# Shaping a nanobody against a QueD family protein

The surface this nanobody covers belongs to a protein of the 6-pyruvoyl tetrahydropterin synthase/QueD family. It consists mostly of helices bearing lysines and aromatic side chains, together with a short loop where one helix ends and some neighboring strand residues. All structures and binding effects described here are inferred by computation, not measured.

Target sequence: MKKYIEVKLDIEGLHHWPDCNLPHVDYLAHLHRHTFVINCRAEVSHGDRDIEFIDFKHKIKQYVAKTWYDPAYGCCNFGAMSCEMIAEDLFNYFGLCRCSVSEDGEFFGIIEA

Starting nanobody: QVQLQESGGGLEQAGDSLRLSCAASGLTSNNYAIGWFRQAPGKEREFVAYIRWSLGSTYYTNSVKGRFTISRDNAKNTVYLQMNSLKPEDTAVYYCARLGLGLPPDEAEEYDYWGQGTQVTVSS

In the starting model, the binder's CDR2 lies along target residues F91 to L96, the helix end and its loop. CDR3 rests P104 and P105 against target Y93 and pairs its acidic side chains with target K59 and K66. Each design below is made from, and compared with, the best one so far, called the incumbent.

## G102->N

Binder G102, in CDR3, forms a backbone-to-backbone hydrogen bond with target F94. Judged against the starting design, the G102->N variant's predicted hold on the target is firmer, and it becomes the incumbent.

The asparagine rests against target A42 in place of that bond. Elsewhere, binder Y50 gains contact with target Y93, while binder R52 loses its hydrogen bond to the backbone of target L96. The new side chain may fill space that glycine leaves empty, or limit the loop's flexibility.

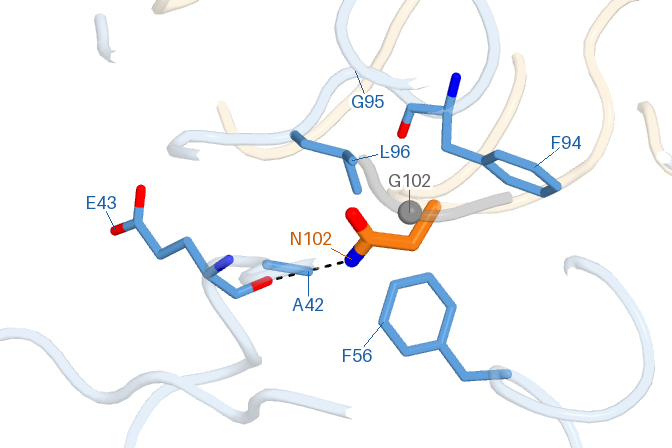
G102->N near target A42, F94 and G95, with the old residue in gray, the new side chain in orange and target residues in blue. Only one of the repeated predictions is pictured each time, with dashes for its possible hydrogen bonds; the text follows the consensus of the predictions, so the two can differ.

## R52->F/D106->Y

In the incumbent, R52 of CDR2 forms a salt bridge with target E43 and a hydrogen bond to the backbone of target G95. Binder D106, in CDR3, pairs with target K66 and both touches and hydrogen-bonds to target Y93. R52->F/D106->Y greatly weakens predicted binding and is discarded.

The variant cannot be placed reliably on the target. Exchanging charged partners for bulky rings plausibly removes important attractions, but the loss cannot be assigned to either replacement alone.

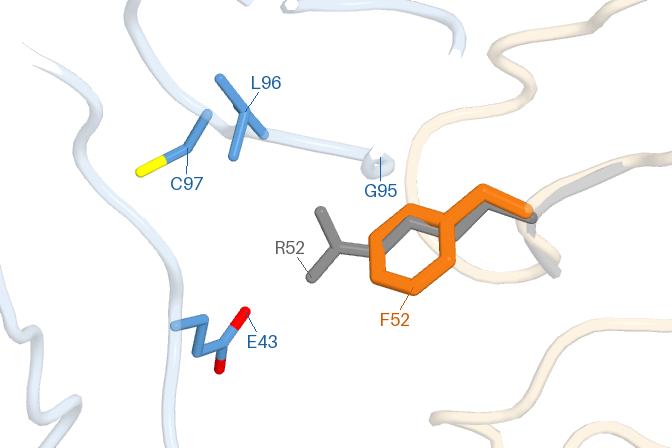
R52->F, with the variant laid onto the earlier design's pose beside target E43, G95, L96 and C97.

## W53->M/N102->G

Binder W53, in CDR2, has no consistent target contact, while binder N102 lies against target A42. Due to W53->M/N102->G, the modelled interaction is undermined, and the incumbent stays.

M53 also makes no lasting contact. Glycine restores the backbone bond to target F94 and several starting contacts return, but binder Y50 leaves target Y93 and binder Y59 loses a hydrogen bond to target Y63. Undoing the earlier gain at position 102 could explain the result, although the methionine's share is unknown.

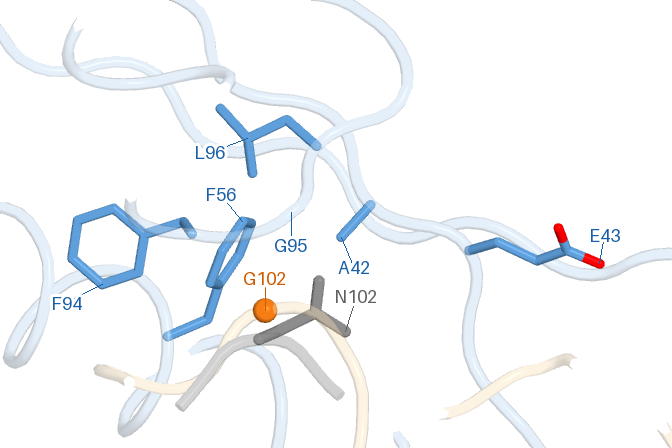
N102->G among target A42, E43, F56 and F94 to L96.

## I34->M

Binder I34, in CDR1, does not steadily touch the target. Judged against the incumbent, the I34->M variant's computed hold is far looser, so isoleucine is kept.

No dependable binding arrangement emerges, and direct contacts do not explain the loss. This position usually points into a nanobody's core, so methionine might disturb the support beneath the binding loops.

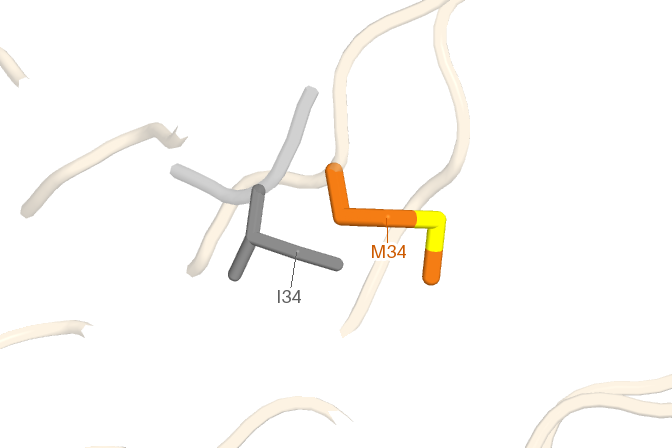
I34->M, with no target residue close enough to be drawn.

## S57->Q

Binder S57, in CDR2, only grazes target F91, N92 and G95. S57->Q strengthens predicted binding to the target and is carried forward.

Glutamine hydrogen-bonds to the backbone of target F91 and L96 and fits against F91 and G95, although binder Y50 gives up its packing with target Y93. The longer side chain probably brings its amide within reach of backbone groups at the helix end that serine is too short to engage.

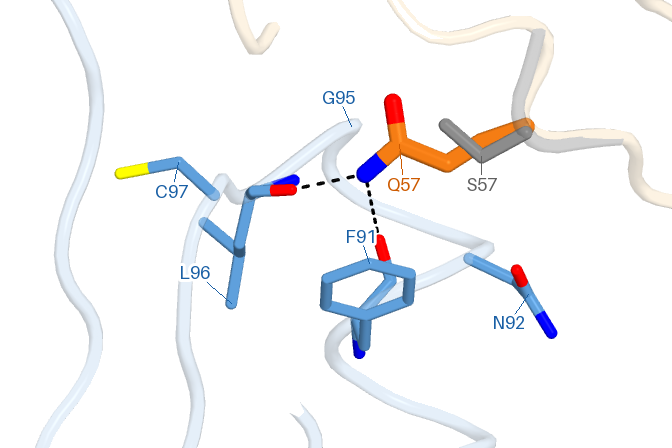
S57->Q beside target F91, N92, G95, L96 and C97.

## N31->T

Binder N31, in CDR1, touches target E43 in the starting model but has no regular partner in the incumbent. Due to N31->T, the predicted interaction is severely undermined, and the replacement is dropped.

Threonine finds no partner either, yet hydrogen bonds to the target backbone disappear elsewhere: from binder Q57 to F91, and from binder N102 to F94 and G95, all present in the incumbent. The effect appears indirect. Threonine branches at its beta carbon and may disfavor a loop shape that asparagine allows.

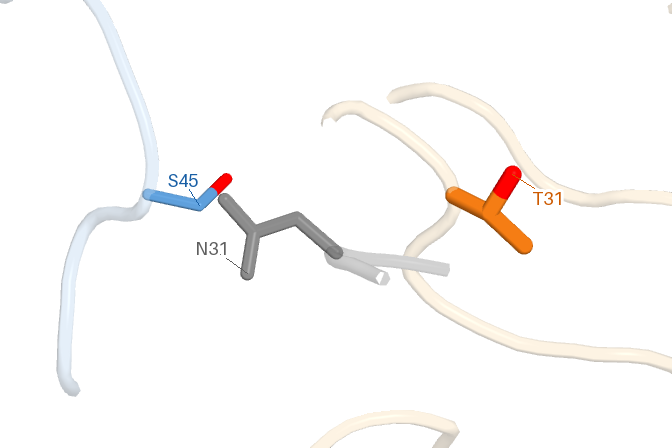
N31->T near target S45.

## E107->Q

Binder E107, in CDR3, starts out paired with target K59, but in the incumbent it merely brushes target K66. The E107->Q variant's expected hold is neither appreciably firmer nor looser than that of the incumbent, which remains in place.

Q107 skims target K66 and Y93, and binder Q57 adds contact with target N92. A charge that is no longer part of a salt bridge seems to contribute little.

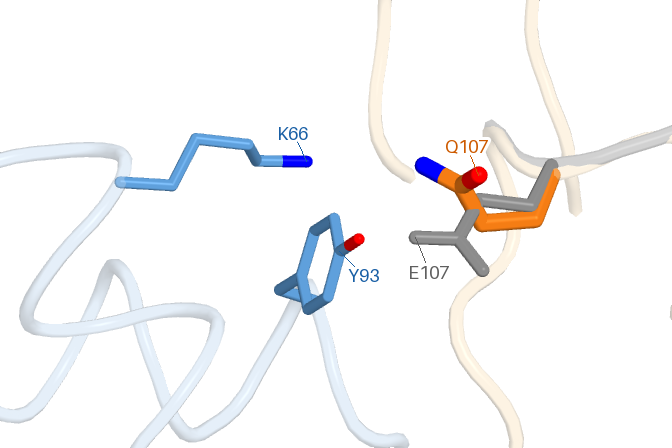
E107->Q beside target K66 and Y93.

## Q57->V

Binder Q57 bonds to the backbone of target F91 and L96 and lies against F91 and G95. Q57->V sharply weakens computed binding, so glutamine is retained.

Valine contacts target F91 and N92, but its side chain cannot form hydrogen bonds. Binder N102 also shifts, trading its bonds to the backbone of target F94 and G95 for the backbone of E43. Nonpolar contact is apparently a poor substitute for glutamine's reach and polar tip.

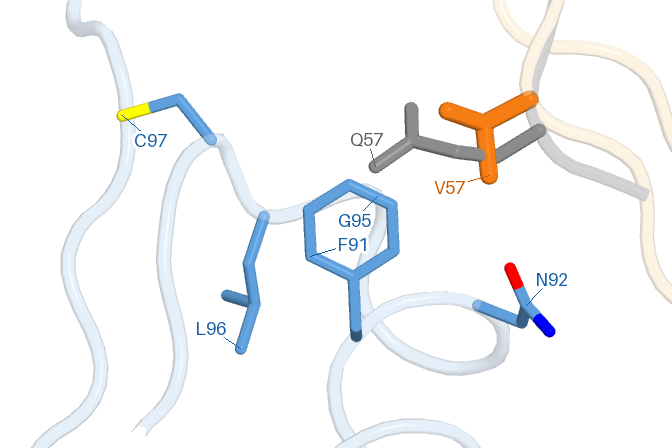
Q57->V beside target F91, N92, G95 and L96.

## N102->G

Binder N102 now rests on target F56 and hydrogen-bonds to the backbone of target F94 and G95. With N102->G, the modelled interaction is undermined, and the incumbent stands.

Glycine makes only glancing contact with target F56 and F94. This single replacement agrees with the first design in favoring asparagine over glycine, but it does not distinguish among packing, hydrogen bonding and loop stiffness as the cause.

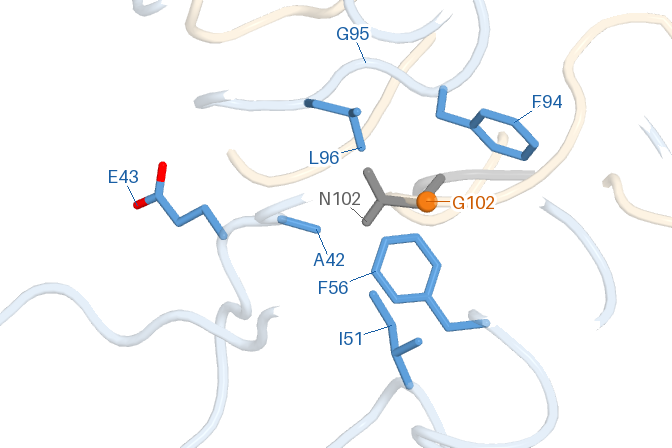
N102->G with target residues including I51, F56, F94 and G95.

## Q57->T/N102->G

Both binder amides engage the target backbone, Q57 at F91 and L96, and N102 at F94 and G95. Judged against the incumbent, the Q57->T/N102->G variant's predicted hold is much looser, and neither replacement is kept.

Threonine sits against target N92, glycine scarcely reaches target F56 and F94, and binder Y59 loses its bond to target Y63. Because N102->G alone costs less in the same incumbent, threonine likely adds to the damage. Like valine, it is short and branched.

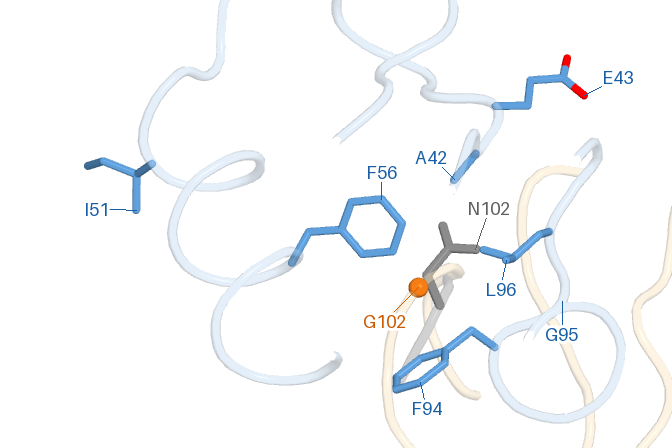
The N102->G part of the paired replacement, near target A42, F56, F94 and G95.

## N102->A

Alanine removes the amide from binder N102, the residue that touches target F56 and bonds to the backbone of target F94 and G95. N102->A leaves predicted binding essentially unchanged, and the incumbent keeps its asparagine.

Alanine preserves the F56 contact without the hydrogen bonds. Asparagine's advantage over glycine may therefore come mainly from having a small side chain, which supplies packing and restrains the backbone. A hydrogen bond seen in a model need not be a net gain, since both partners must give up water to form it.

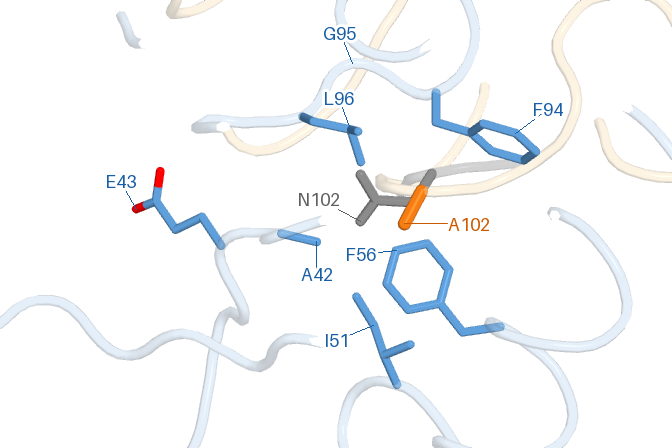
N102->A near target A42, F56, F94 and G95.

## D106->R

Binder D106 forms a salt bridge with target K66 and lies against target Y93, to which it also hydrogen-bonds. Due to D106->R, the computed interaction is badly undermined, so aspartate stays.

The variant has no trustworthy placement on the target. Arginine would put a larger, positive group beside target K66, probably turning attraction into repulsion. The earlier design containing D106->Y is also consistent with a need for aspartate here.

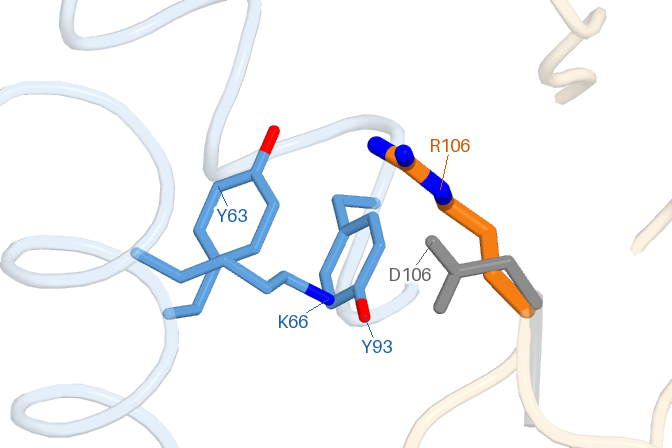
D106->R, with the variant laid onto the earlier design's pose beside target Y63, K66 and Y93.

## R52->N

In the incumbent, binder R52 simply leans on target G95, without its earlier salt bridge. Judged against that design, the R52->N variant's predicted hold is firmer, and it takes over as incumbent.

Asparagine hardly touches target G95, while binder Q57 gains contact with target N92. A long, charged side chain with no charged partner can be costly at an interface, and shortening it may let CDR2 settle more comfortably.

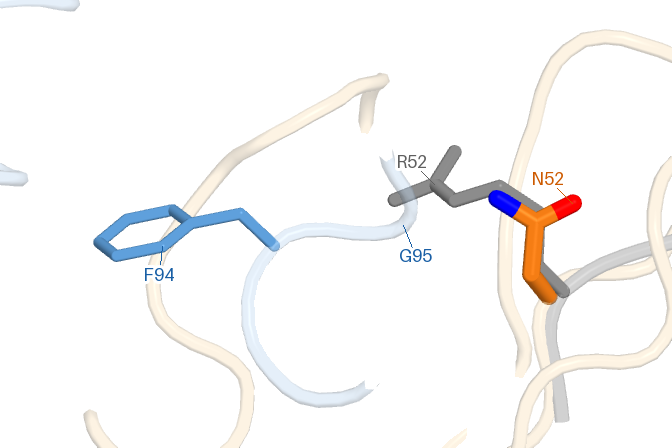
R52->N beside target F94 and G95.

## N31->T with N52 in place

Binder N31 now makes faint contact with target S45. In this background, N31->T greatly weakens modelled binding and is again set aside.

T31 has no persistent target contact. Binder N102 loses its bonds to target F94 and G95, binder P104 comes off target Y93, and binder Y32 gains a hydrogen bond to the F94 backbone. Seeing CDR3 disturbed in both backgrounds supports the inference that position 31 helps arrange the loops.

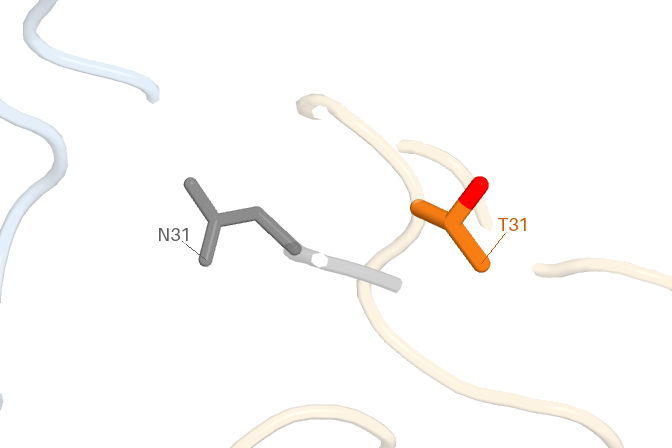
N31->T, with the old binder laid onto the new pose and no target residue near enough to draw.

## Y50->L

Binder Y50, in CDR2, hydrogen-bonds to the backbone of target N92, Y93 and G95. Due to Y50->L, the predicted interaction is undermined, and tyrosine is retained.

Leucine makes no sustained contact, and binder Q57 loses its packing against target N92. The tyrosine ring probably holds its hydroxyl out to the helix end, a job for which leucine has neither the length nor the polar group.

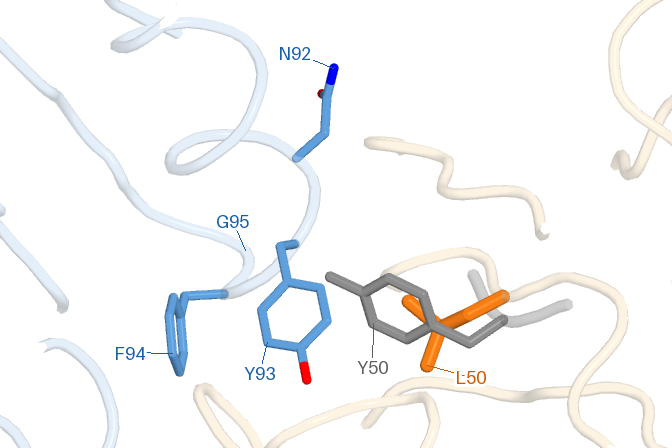
Y50->L beside target N92, Y93, F94 and G95.

## W53->M/G100->R

Neither W53 in the binder's CDR2 nor G100 in its CDR3 is in regular contact with the target. Judged against the incumbent, the W53->M/G100->R variant's computed hold is firmer, and both replacements are carried forward.

Neither new residue makes a stable contact, so contacts do not account for the gain. Arginine might alter the loop's shape or be drawn from a distance toward target D50, but this is conjecture. W53->M also appears in an earlier, less favorable pair, and neither replacement is tested alone.

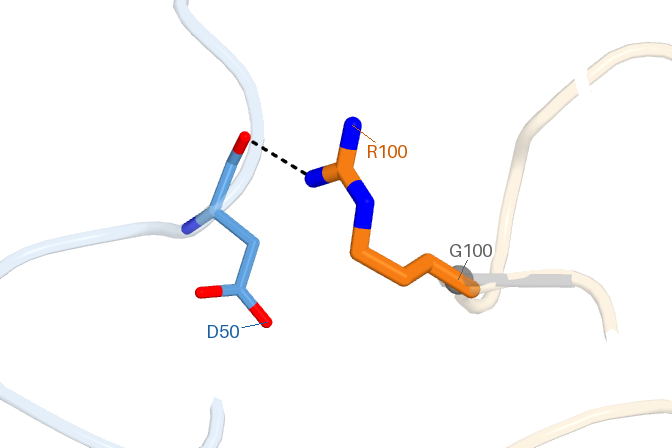
G100->R near target D50.

## N102->D

Binder N102 hydrogen-bonds to the backbone of target F94 and G95. N102->D weakens predicted binding by a wide margin, and the incumbent is unchanged.

Aspartate touches target F56 but loses those bonds. Binder Q57 also loses its bond to the target backbone at F91, while binder N52 gains one at G95. Since alanine is tolerated, missing hydrogen bonds at position 102 are unlikely to be the whole explanation. More probably, a negative charge is unwelcome beside an aromatic ring and backbone carbonyl oxygens.

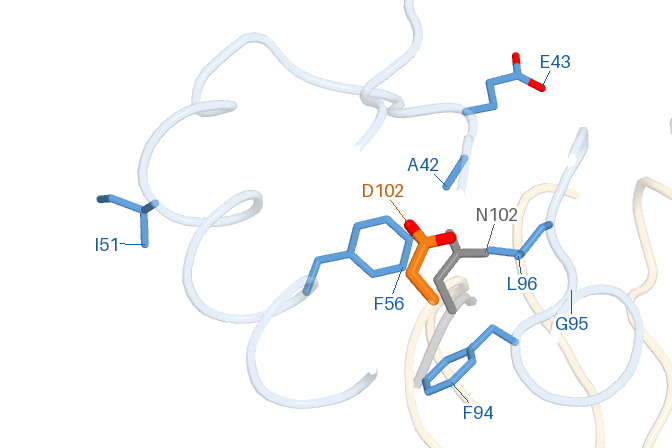
N102->D near target E43, F56, F94 and G95.

## What this target wants from a binder

The best design overall carries R52->N/W53->M/S57->Q/G100->R/G102->N. It is predicted to bind far better than the starting nanobody, and its interface is modelled with confidence.

Final nanobody: QVQLQESGGGLEQAGDSLRLSCAASGLTSNNYAIGWFRQAPGKEREFVAYINMSLGQTYYTNSVKGRFTISRDNAKNTVYLQMNSLKPEDTAVYYCARLRLNLPPDEAEEYDYWGQGTQVTVSS

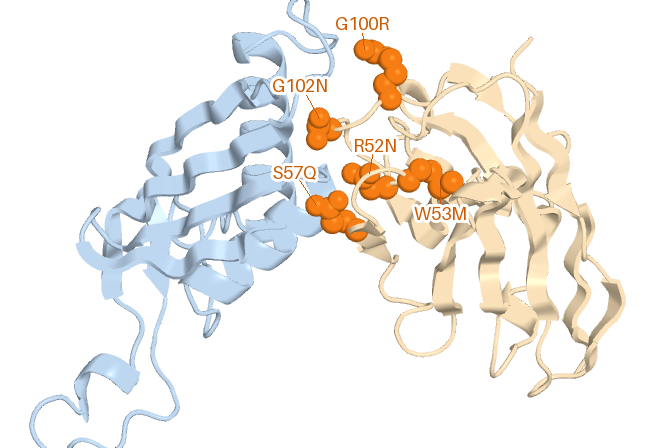
The whole final complex, with the target in pale blue, the binder in pale orange and the side chains that differ from the start as orange spheres.

The predictions favor neutral, polar side chains long enough to reach the target backbone from F91 to L96. Binder Y50 and Q57 fill this role, and the shorter residues tried in their places fare worse. Nearby, binder position 52 prefers asparagine to arginine. Position 102 calls for a small, uncharged side chain, with asparagine and alanine about equal, glycine poorer and aspartate much poorer.

On the helices, the favored designs place acids opposite lysines, binder D106 with target K66 and binder E110 with target K59, while binder P104 and P105 cover target Y93. Binder Y59 bonds to target Y63, L55 rests on target C97 and A113, and L103 lies against target K59. Of these binder residues only D106 is tested, so the value of the others is inferred from contacts. The charge of binder E107 appears dispensable.

Away from direct contact, the predictions favor binder M53 and R100 as a pair, along with the original N31 and I34. They argue against short branched residues at binder position 57, a negative charge at 102, a positive charge at 106, and assuming that a residue is free to change because it does not touch the target.